# Substitutions in a minibinder against an ArsR family regulator

The target was the DNA-binding transcriptional regulator, ArsR family, from Cohaesibacter gelatinilyticus.

Target sequence: MDEQMRQQDNADAAFDEDQVKALAALAQNTRLRTFRLLSQAGEQGLVAGVISKDLSVPHNTLSTHLAILTRAGLIRQSKEGRNVRYFVRRDRVQSLVTSLLQDCRKE

Starting binder sequence: SFEEKLKEFVDVLEEVFSERFLRRLLRLASRAIREAEKEPGGNLKDARKTILQFFFALALIVSEDKERRERLREAFRELMEEIDG

The two are predicted to dock like this:
């Protein structure tokens, strides 16, 4: 019992940290707008330059926000020659949303 | 005040979400707001608005009662006005 309960508590705490990191990454206007734009782009993704133009955000500022979203596990990048293309990590996001909504409904 | 409007909003959330889920959401929100405030370009107002918008959207999705959705919208609107000051 003690070891099993300790393992469950540790897993819950680690999972909470994952959710906190993801929510914090989305809790800023530019990052939320970036995430929404990439979500709409789907599997095509978007290169950083397009995101910068669409959101009217300087490239250096956007780079910082993209790094935060990447570290939070919400997006990934792929190099395409001179460009970097970004994508939502759909499986990761789906997993986070599923666990966040666990036991959400009342009676 | 912000605290009064937050309580009104949470009271409606308590009608929609299970107590366990709501406690988890509020714990996650508190921590996420603090982390977001510390990030480059972060601030308390933006972090609060974004996180509360997320909870509002979840509550609308889960709620099937038209009267409750209207109460959610009113409580949320008043809360956002309080944050904007």
């Amino acid at each position: 019992m003690d070891e099993q309960m300790r393992q469950q508590d540790n897993a819950d705490a680690a999972f909470d940290e994952d959710q906190v990191k993801a929510l914090a990454a989305l809790a800023q206007n530019t990052r939320l707008r970036t995430f929404r734009l990439l979500s709409q782009a789907g599997e095509q993704g978007l290169v950083a330059g397009v995101i910068s133009k669409d959101l009217s955000v300087p490239h250096n500022t956007l780079s910082t926000h993209l790094a935060i979203l990447t570290r939070a596990g919400l997006i990934r990048q792929s190099k395409e020659g001179r460009n970097v293309r970004y994508f939502v990590r759909r499986d990761r996001v789906q997993s986070l949303v599923t666990s966040l909504l666990q036991d959400c409904r009342k009676e | 005040s912000f605290e009064e409007k937050l309580k009104e909003f949470v009271d409606v959330l308590e009608e929609v979400f299970s107590e366990r889920f709501l406690r988890r959401l509020l714990r996650l929100a508190s921590r996420a707001i603090r982390e977001a405030e510390k990030e480059p370009g972060g601030n308390l107002k933006d972090a609060r608005k974004t996180i509360l918008q997320f909870f509002f959207a979840l509550a609308l999705i889960v709620s099937e009662d038209k009267e409750r959705r209207e109460r959610l919208r009113e409580a949320f609107r008043e809360l956002m006005e309080e944050i904007d000051g």

All structures and binding changes were predicted by computation, and none was confirmed by measurement.

## Round 1: T to F at position 50

Binder T50, in helix 3, rested against target A27. With F there, the variant was predicted to bind tighter than the starting design and became the template. The ring reached target L23, L26, A27 and L32, probably burying a hydrophobic patch that threonine had left exposed.

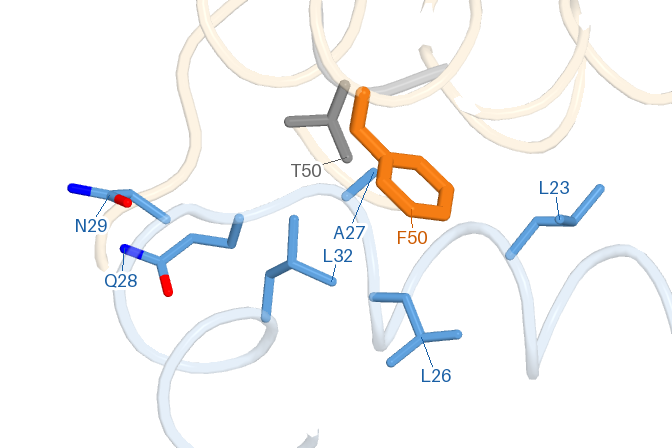
T to F at position 50, with the old side chain gray, the new one orange, and target residues, including L23, L26, A27 and L32, blue. Only one of the repeated predictions is pictured each time, with dashes for its possible hydrogen bonds; a bond that most other predictions lack is treated as absent in the text.

## Round 2: F to Y at position 21

Binder F21, in helix 2, lay against target L100, D103 and C104. The computed outcome of Y was improved engagement, and the substitution was kept. Y21 still touched L100 and C104 and added a hydrogen bond to the L100 backbone, suggesting that its hydroxyl anchored the ring.

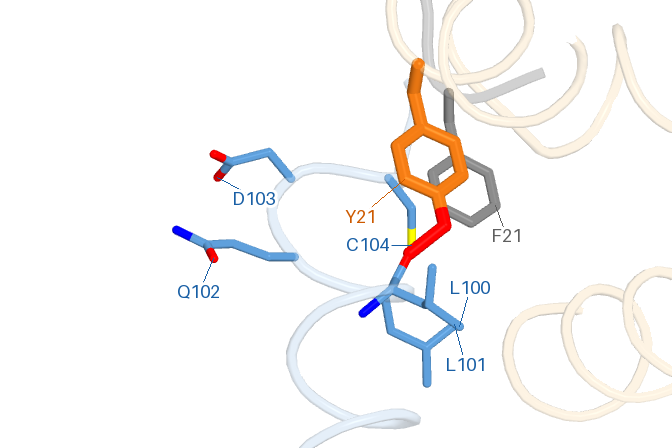
F to Y at position 21, beside target L100, D103 and C104.

## Round 3: S to D at position 18, A to I at 47

Binder loop residue S18 shared a backbone hydrogen bond with target C104, while A47, in helix 3, grazed target A27. Our calculations indicated that the pair strongly disfavored complex formation, and it was discarded. No reliable bound structure emerged to show which substitution was responsible.

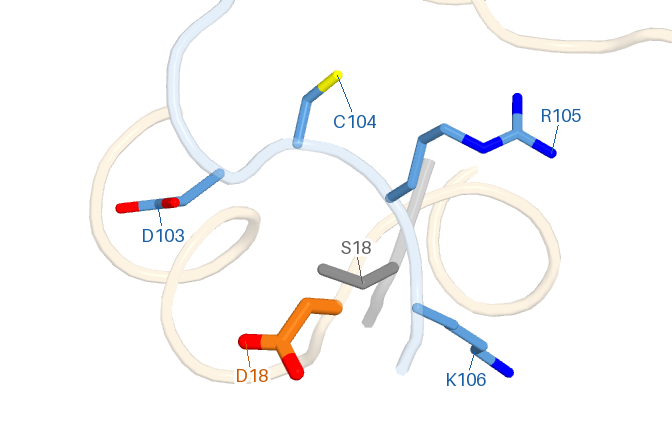
S to D at position 18, near target residues D103 through K106.

## Round 4: E to A at position 14

Binder E14, in helix 1, hydrogen-bonded through its backbone to target K106. Alanine was predicted to leave binding about unchanged, so the template stood. The bond persisted, as expected for a contact that needed no particular side chain.

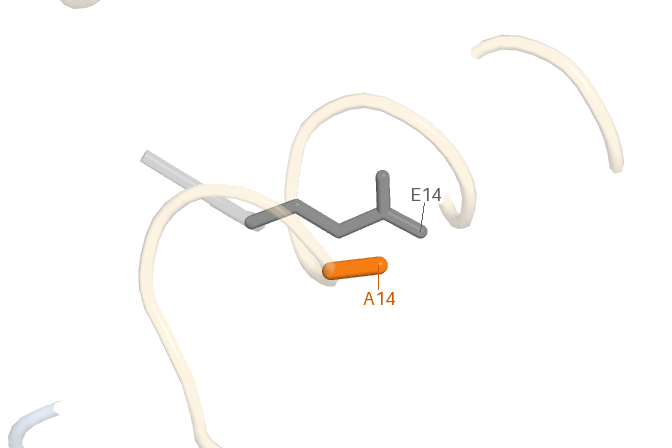
E to A at position 14, with no target residue near enough to draw.

## Round 5: Y to S at position 21, P to D at 40, D to S at 46, A to N at 47

Binder Y21 contacted target L100 and C104, and binder P40 met target R31, T64 and I68. Binder D46 and A47 skimmed target A27. The variant was predicted to bind far more weakly than the template and was dropped. It could not be placed confidently. Removing two packing residues may have contributed, although no substitution was isolated.

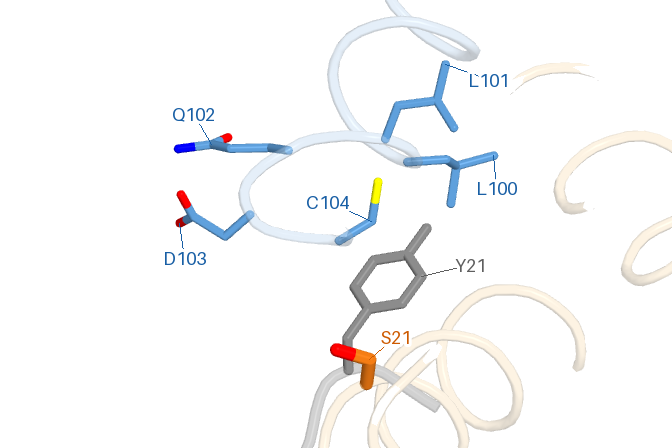
Y to S at position 21, overlaid on the template's pose beside target L100 and C104.

## Round 6: G to N at position 41

The backbone of binder loop residue G41 hydrogen-bonded to target Q28. The modelled outcome of N was a loss of engagement, so glycine stayed. N41 made no lasting contact, and the bond from binder P40 to target R31 also disappeared. The loop may have needed glycine's conformational freedom.

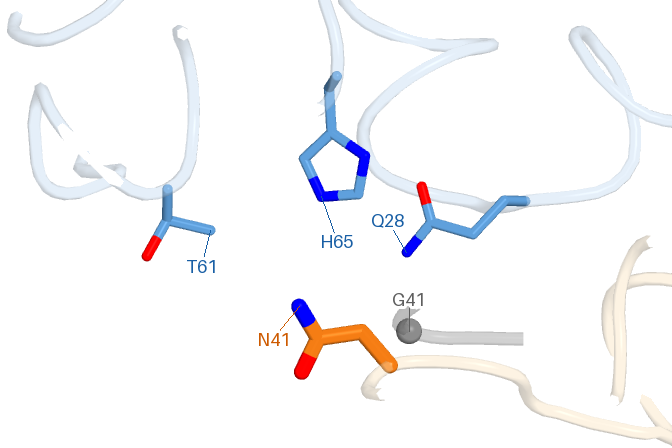
G to N at position 41, near target Q28, T61 and H65.

## Round 7: A to F at position 47

Binder A47 only brushed target A27. Our calculations indicated that F strongly disfavored the complex, and the template was retained. No dependable pose was obtained. Since variants carrying I or N here had fared similarly, the position probably had little room beyond a methyl group.

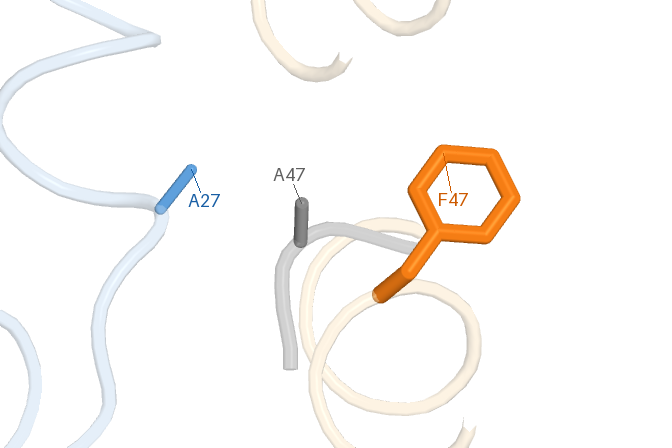
A to F at position 47, beside target A27.

## Round 8: R to Q at position 27, F to E at 50

Binder R27, in helix 2, lightly touched target D16, and binder F50 covered target L23, L26, A27 and L32. The pair was predicted to make a much poorer binder and was rejected. The bound arrangement was uncertain. Burying a carboxylate among leucines was a plausible cost, but could not be separated from losing the arginine.

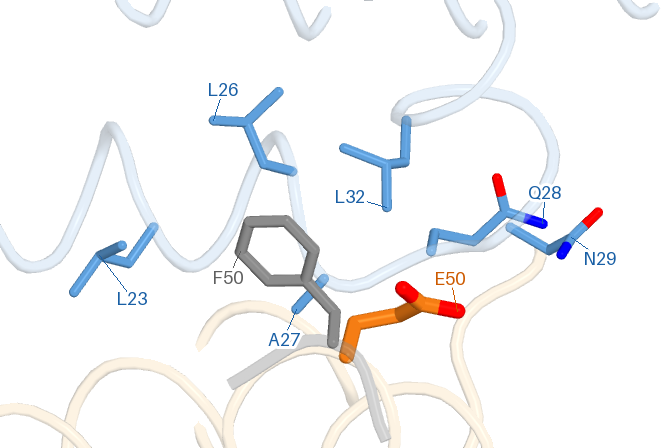
F to E at position 50, facing target L23, L26, A27 and L32.

## Round 9: L to I at position 28

Binder L28, in helix 2, leaned on target D16 and Q19. The isoleucine variant was predicted to bind tighter and became the template. I28 kept D16 but exchanged Q19 for target V20, so its branched side chain may have found a better nonpolar partner.

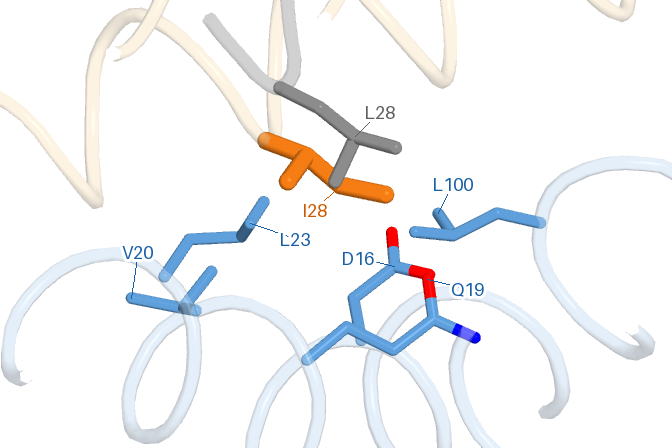
L to I at position 28, beside target D16, Q19 and V20.

## Round 10: E to D at position 39

Binder loop residue E39 lay against target I68. The computed outcome of D was essentially no change, and it was not adopted. D39 formed a salt bridge with target R31, while binder P40 lost its hydrogen bond to that arginine, possibly an even trade.

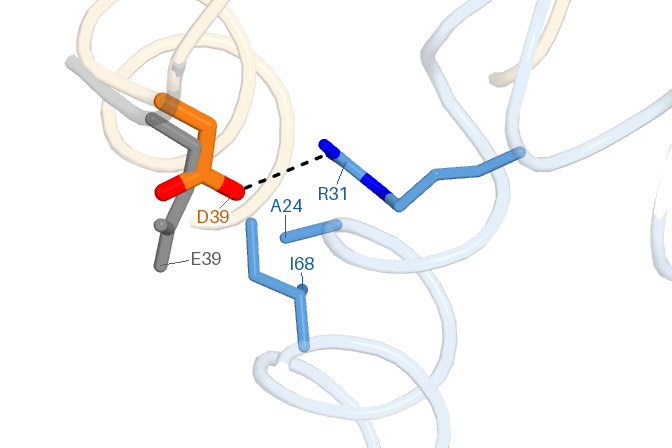
E to D at position 39, near target A24, R31 and I68.

## Round 11: S to P at position 18, I to H at 61, S to T at 63, K to P at 66

In this template, binder S18 grazed target D103 through K106, and binder I61 grazed target L101. Binder S63 and K66 had no stable contacts. Our calculations indicated that the set favored complex formation, and all four were carried forward. P18 settled against target C104, R105 and K106, whereas H61 remained peripheral and T63 and P66 stayed unengaged. Binder E15 also gained a backbone hydrogen bond to target K106. Proline may have steadied the loop, though its contribution was not isolated.

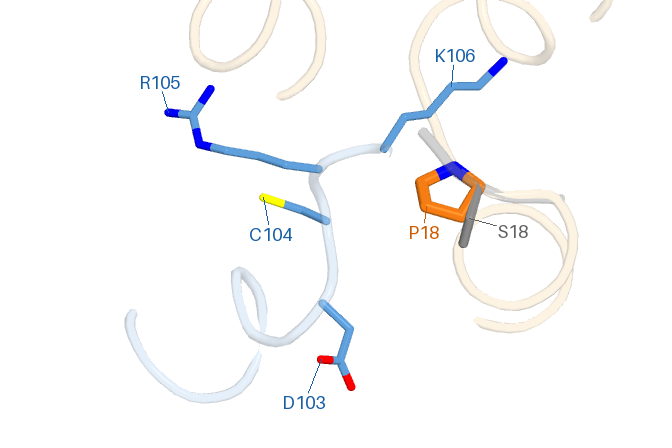
S to P at position 18, alongside target C104, R105 and K106.

## Round 12: E to D at position 14, V to T at 16, R to K at 27, L to F at 58

Binder E14 bonded to target K106, and binder R27 now formed a salt bridge with target D16. Binder V16 skimmed target C104 and K106, as binder L58 did target L101. The set was predicted to yield a far poorer binder and was discarded. D14 and T16 preserved the earlier contacts, K27 lost the bridge, and F58 pressed on target L100 and L101. The lost charge pairing or crowding by the ring could have been responsible.

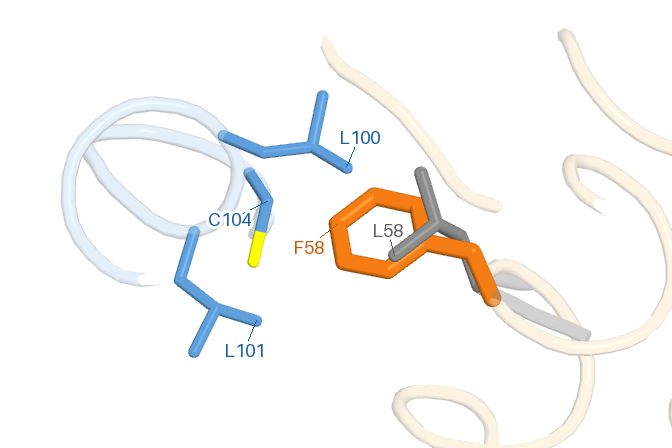
L to F at position 58, beside target L100, L101 and C104.

## Round 13: E to D at position 8, V to A at 62

Binder E8 had no persistent contact, while V62, in helix 3, met target C104 and R105. Variant and template were predicted to bind about equally, so the template stood. D8 remained unengaged and A62 kept only C104, but a new backbone hydrogen bond from binder H61 to target R105 perhaps compensated.

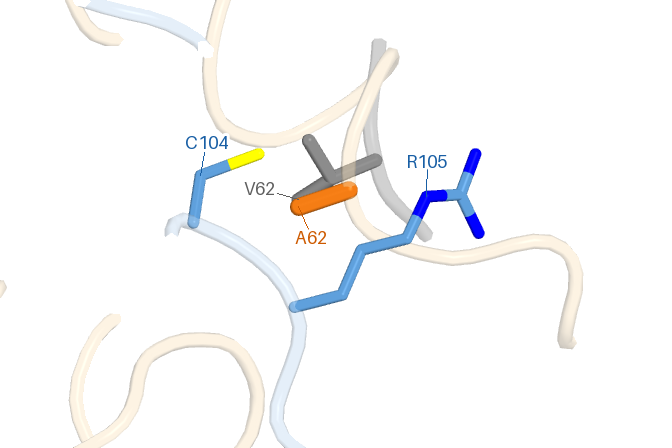
V to A at position 62, near target C104 and R105.

## Round 14: E to R at position 14, F to I at 50

Binder E14 held its backbone bond to target K106, and binder F50 touched target L26, A27 and L32. The modelled outcome was improved engagement, and both substitutions entered the template. R14 kept the bond, I50 contacted target A27, Q28 and L32, and binder F54 shifted from target L100 to L26. A smaller hydrophobic residue may have let the helices settle, but a contribution from R14 could not be excluded.

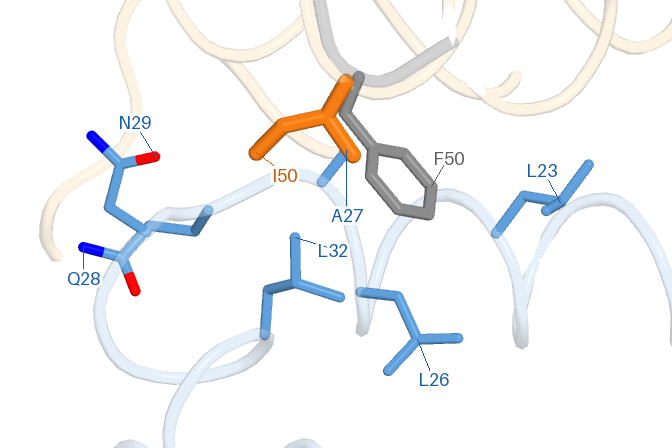
F to I at position 50, among target L26, A27, Q28 and L32.

## Round 15: Q to T at position 53, E to R at 70

Binder Q53 and E70, in helices 3 and 4, made no consistent target contact. Our calculations indicated that the pair was roughly neutral toward complex formation, and it was not kept. Neither new residue engaged the target, which probably explained the indifference.

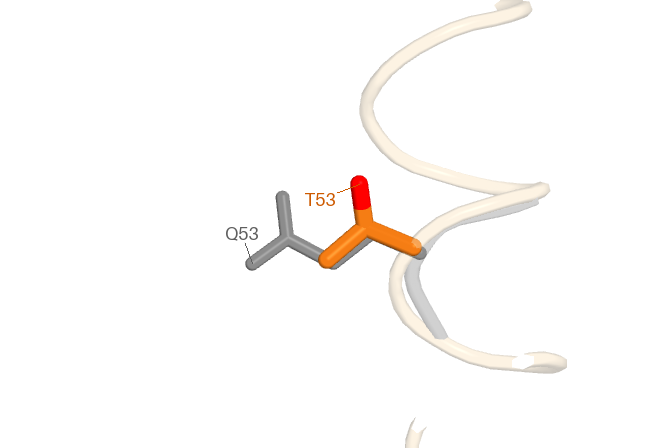
Q to T at position 53, with no target residue within drawing range.

## Round 16: F to Q at position 17, P to I at 18, A to R at 32, E to S at 35

Binder F17 and P18 both lay against target C104. In helix 2, binder A32 touched target L23 and A24, and binder E35 touched A24. The set was predicted to produce a much poorer binder and was rejected. No trustworthy pose resulted. Arginine may not have fitted against the target helix, although the loop substitutions could also have mattered.

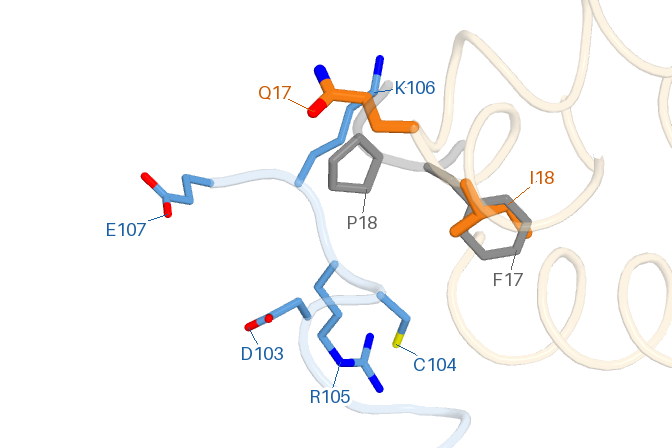
P to I at position 18 and F to Q at 17, overlaid on the template's pose near target D103 through E107.

## Round 17: F to L at position 54

Binder F54, in helix 3, contacted target L23 and L26. The leucine variant was predicted to bind about as well as the template, which was retained. L54 kept only L23, but new hydrogen bonds from binder R24 and G41 to target Q19 and Q28, respectively, may have offset the reduced packing.

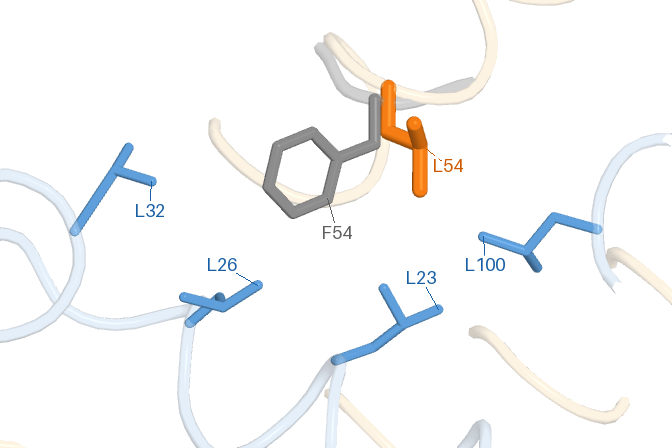
F to L at position 54, beside target L23, L26, L32 and L100.

## Round 18: F to L at position 17, A to I at 32, E to D at 39, F to L at 54

Binder F17 touched target C104, binder E39 touched target I68, and binder A32 and F54 shared target L23. The computed outcome was a loss of engagement, and the set was dropped. L17 loosened from C104, D39 paired with target R31, and I32 and L54 kept L23, while binder A36 lost target A24 and A27. Because D39 and L54 had each been neutral alone, wedging by I32 was a plausible, unproven cause.

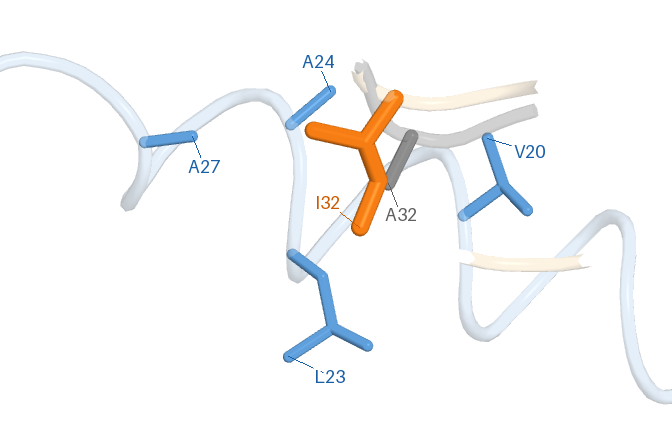
A to I at position 32, facing target V20, L23, A24 and A27.

## Round 19: F to M at position 17

Binder loop residue F17 rested on target C104. Our calculations indicated that M was about neutral toward complex formation, and the template stood. M17 only grazed target C104 and K106, suggesting that the ring's packing was dispensable.

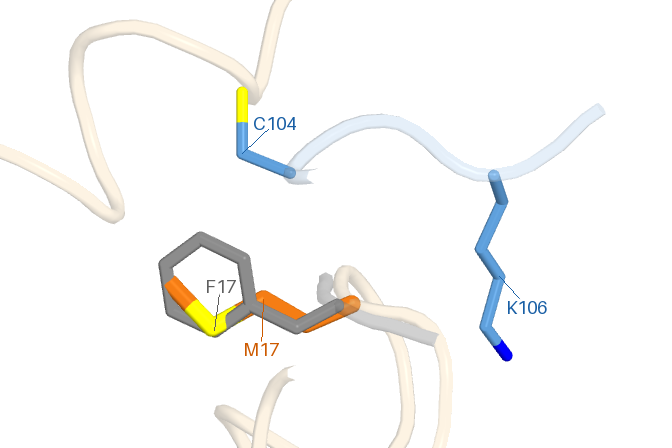
F to M at position 17, near target C104 and K106.

## What the predictions favored

The best design was the template from round 14, predicted to bind far better than the start, with a confidently modelled interface.

Final binder sequence: SFEEKLKEFVDVLREVFPERYLRRLLRIASRAIREAEKEPGGNLKDARKIILQFFFALALHVTEDPERRERLREAFRELMEEIDG

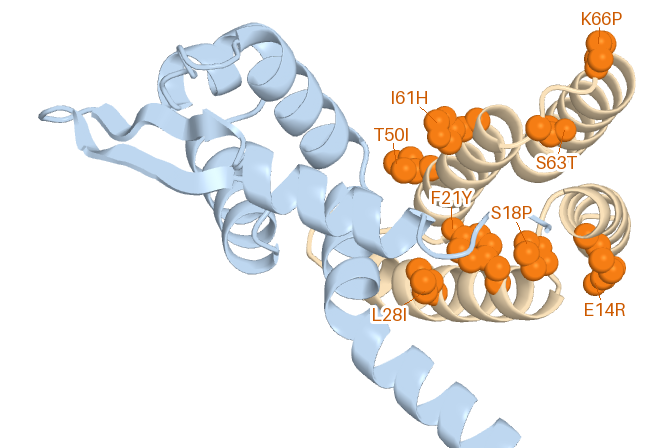
The final complex, with the target pale blue, the binder pale orange and side chains that differ from the start as orange spheres.

The predictions favored a nonpolar core, with binder I50, I51 and F54 covering target L23, L26, A27 and L32, and binder I28 meeting target V20. Along target L100 through K106, they favored a hydrogen-bonding tyrosine at binder position 21 and, less certainly, proline at 18. Binder arginines 20, 23, 24, 27 and 31 complemented the acidic target residues D9, D12, D16 and E17.

The models also favored keeping binder A47, G41 and probably A32 small, while tolerating alanine at 14, methionine at 17, aspartate at 39 and leucine at 54 individually. They argued most clearly against bulk at 47 and asparagine at 41. Combined substitutions further cautioned against a charge at 50, larger residues at 32 and giving up the arginine at 27.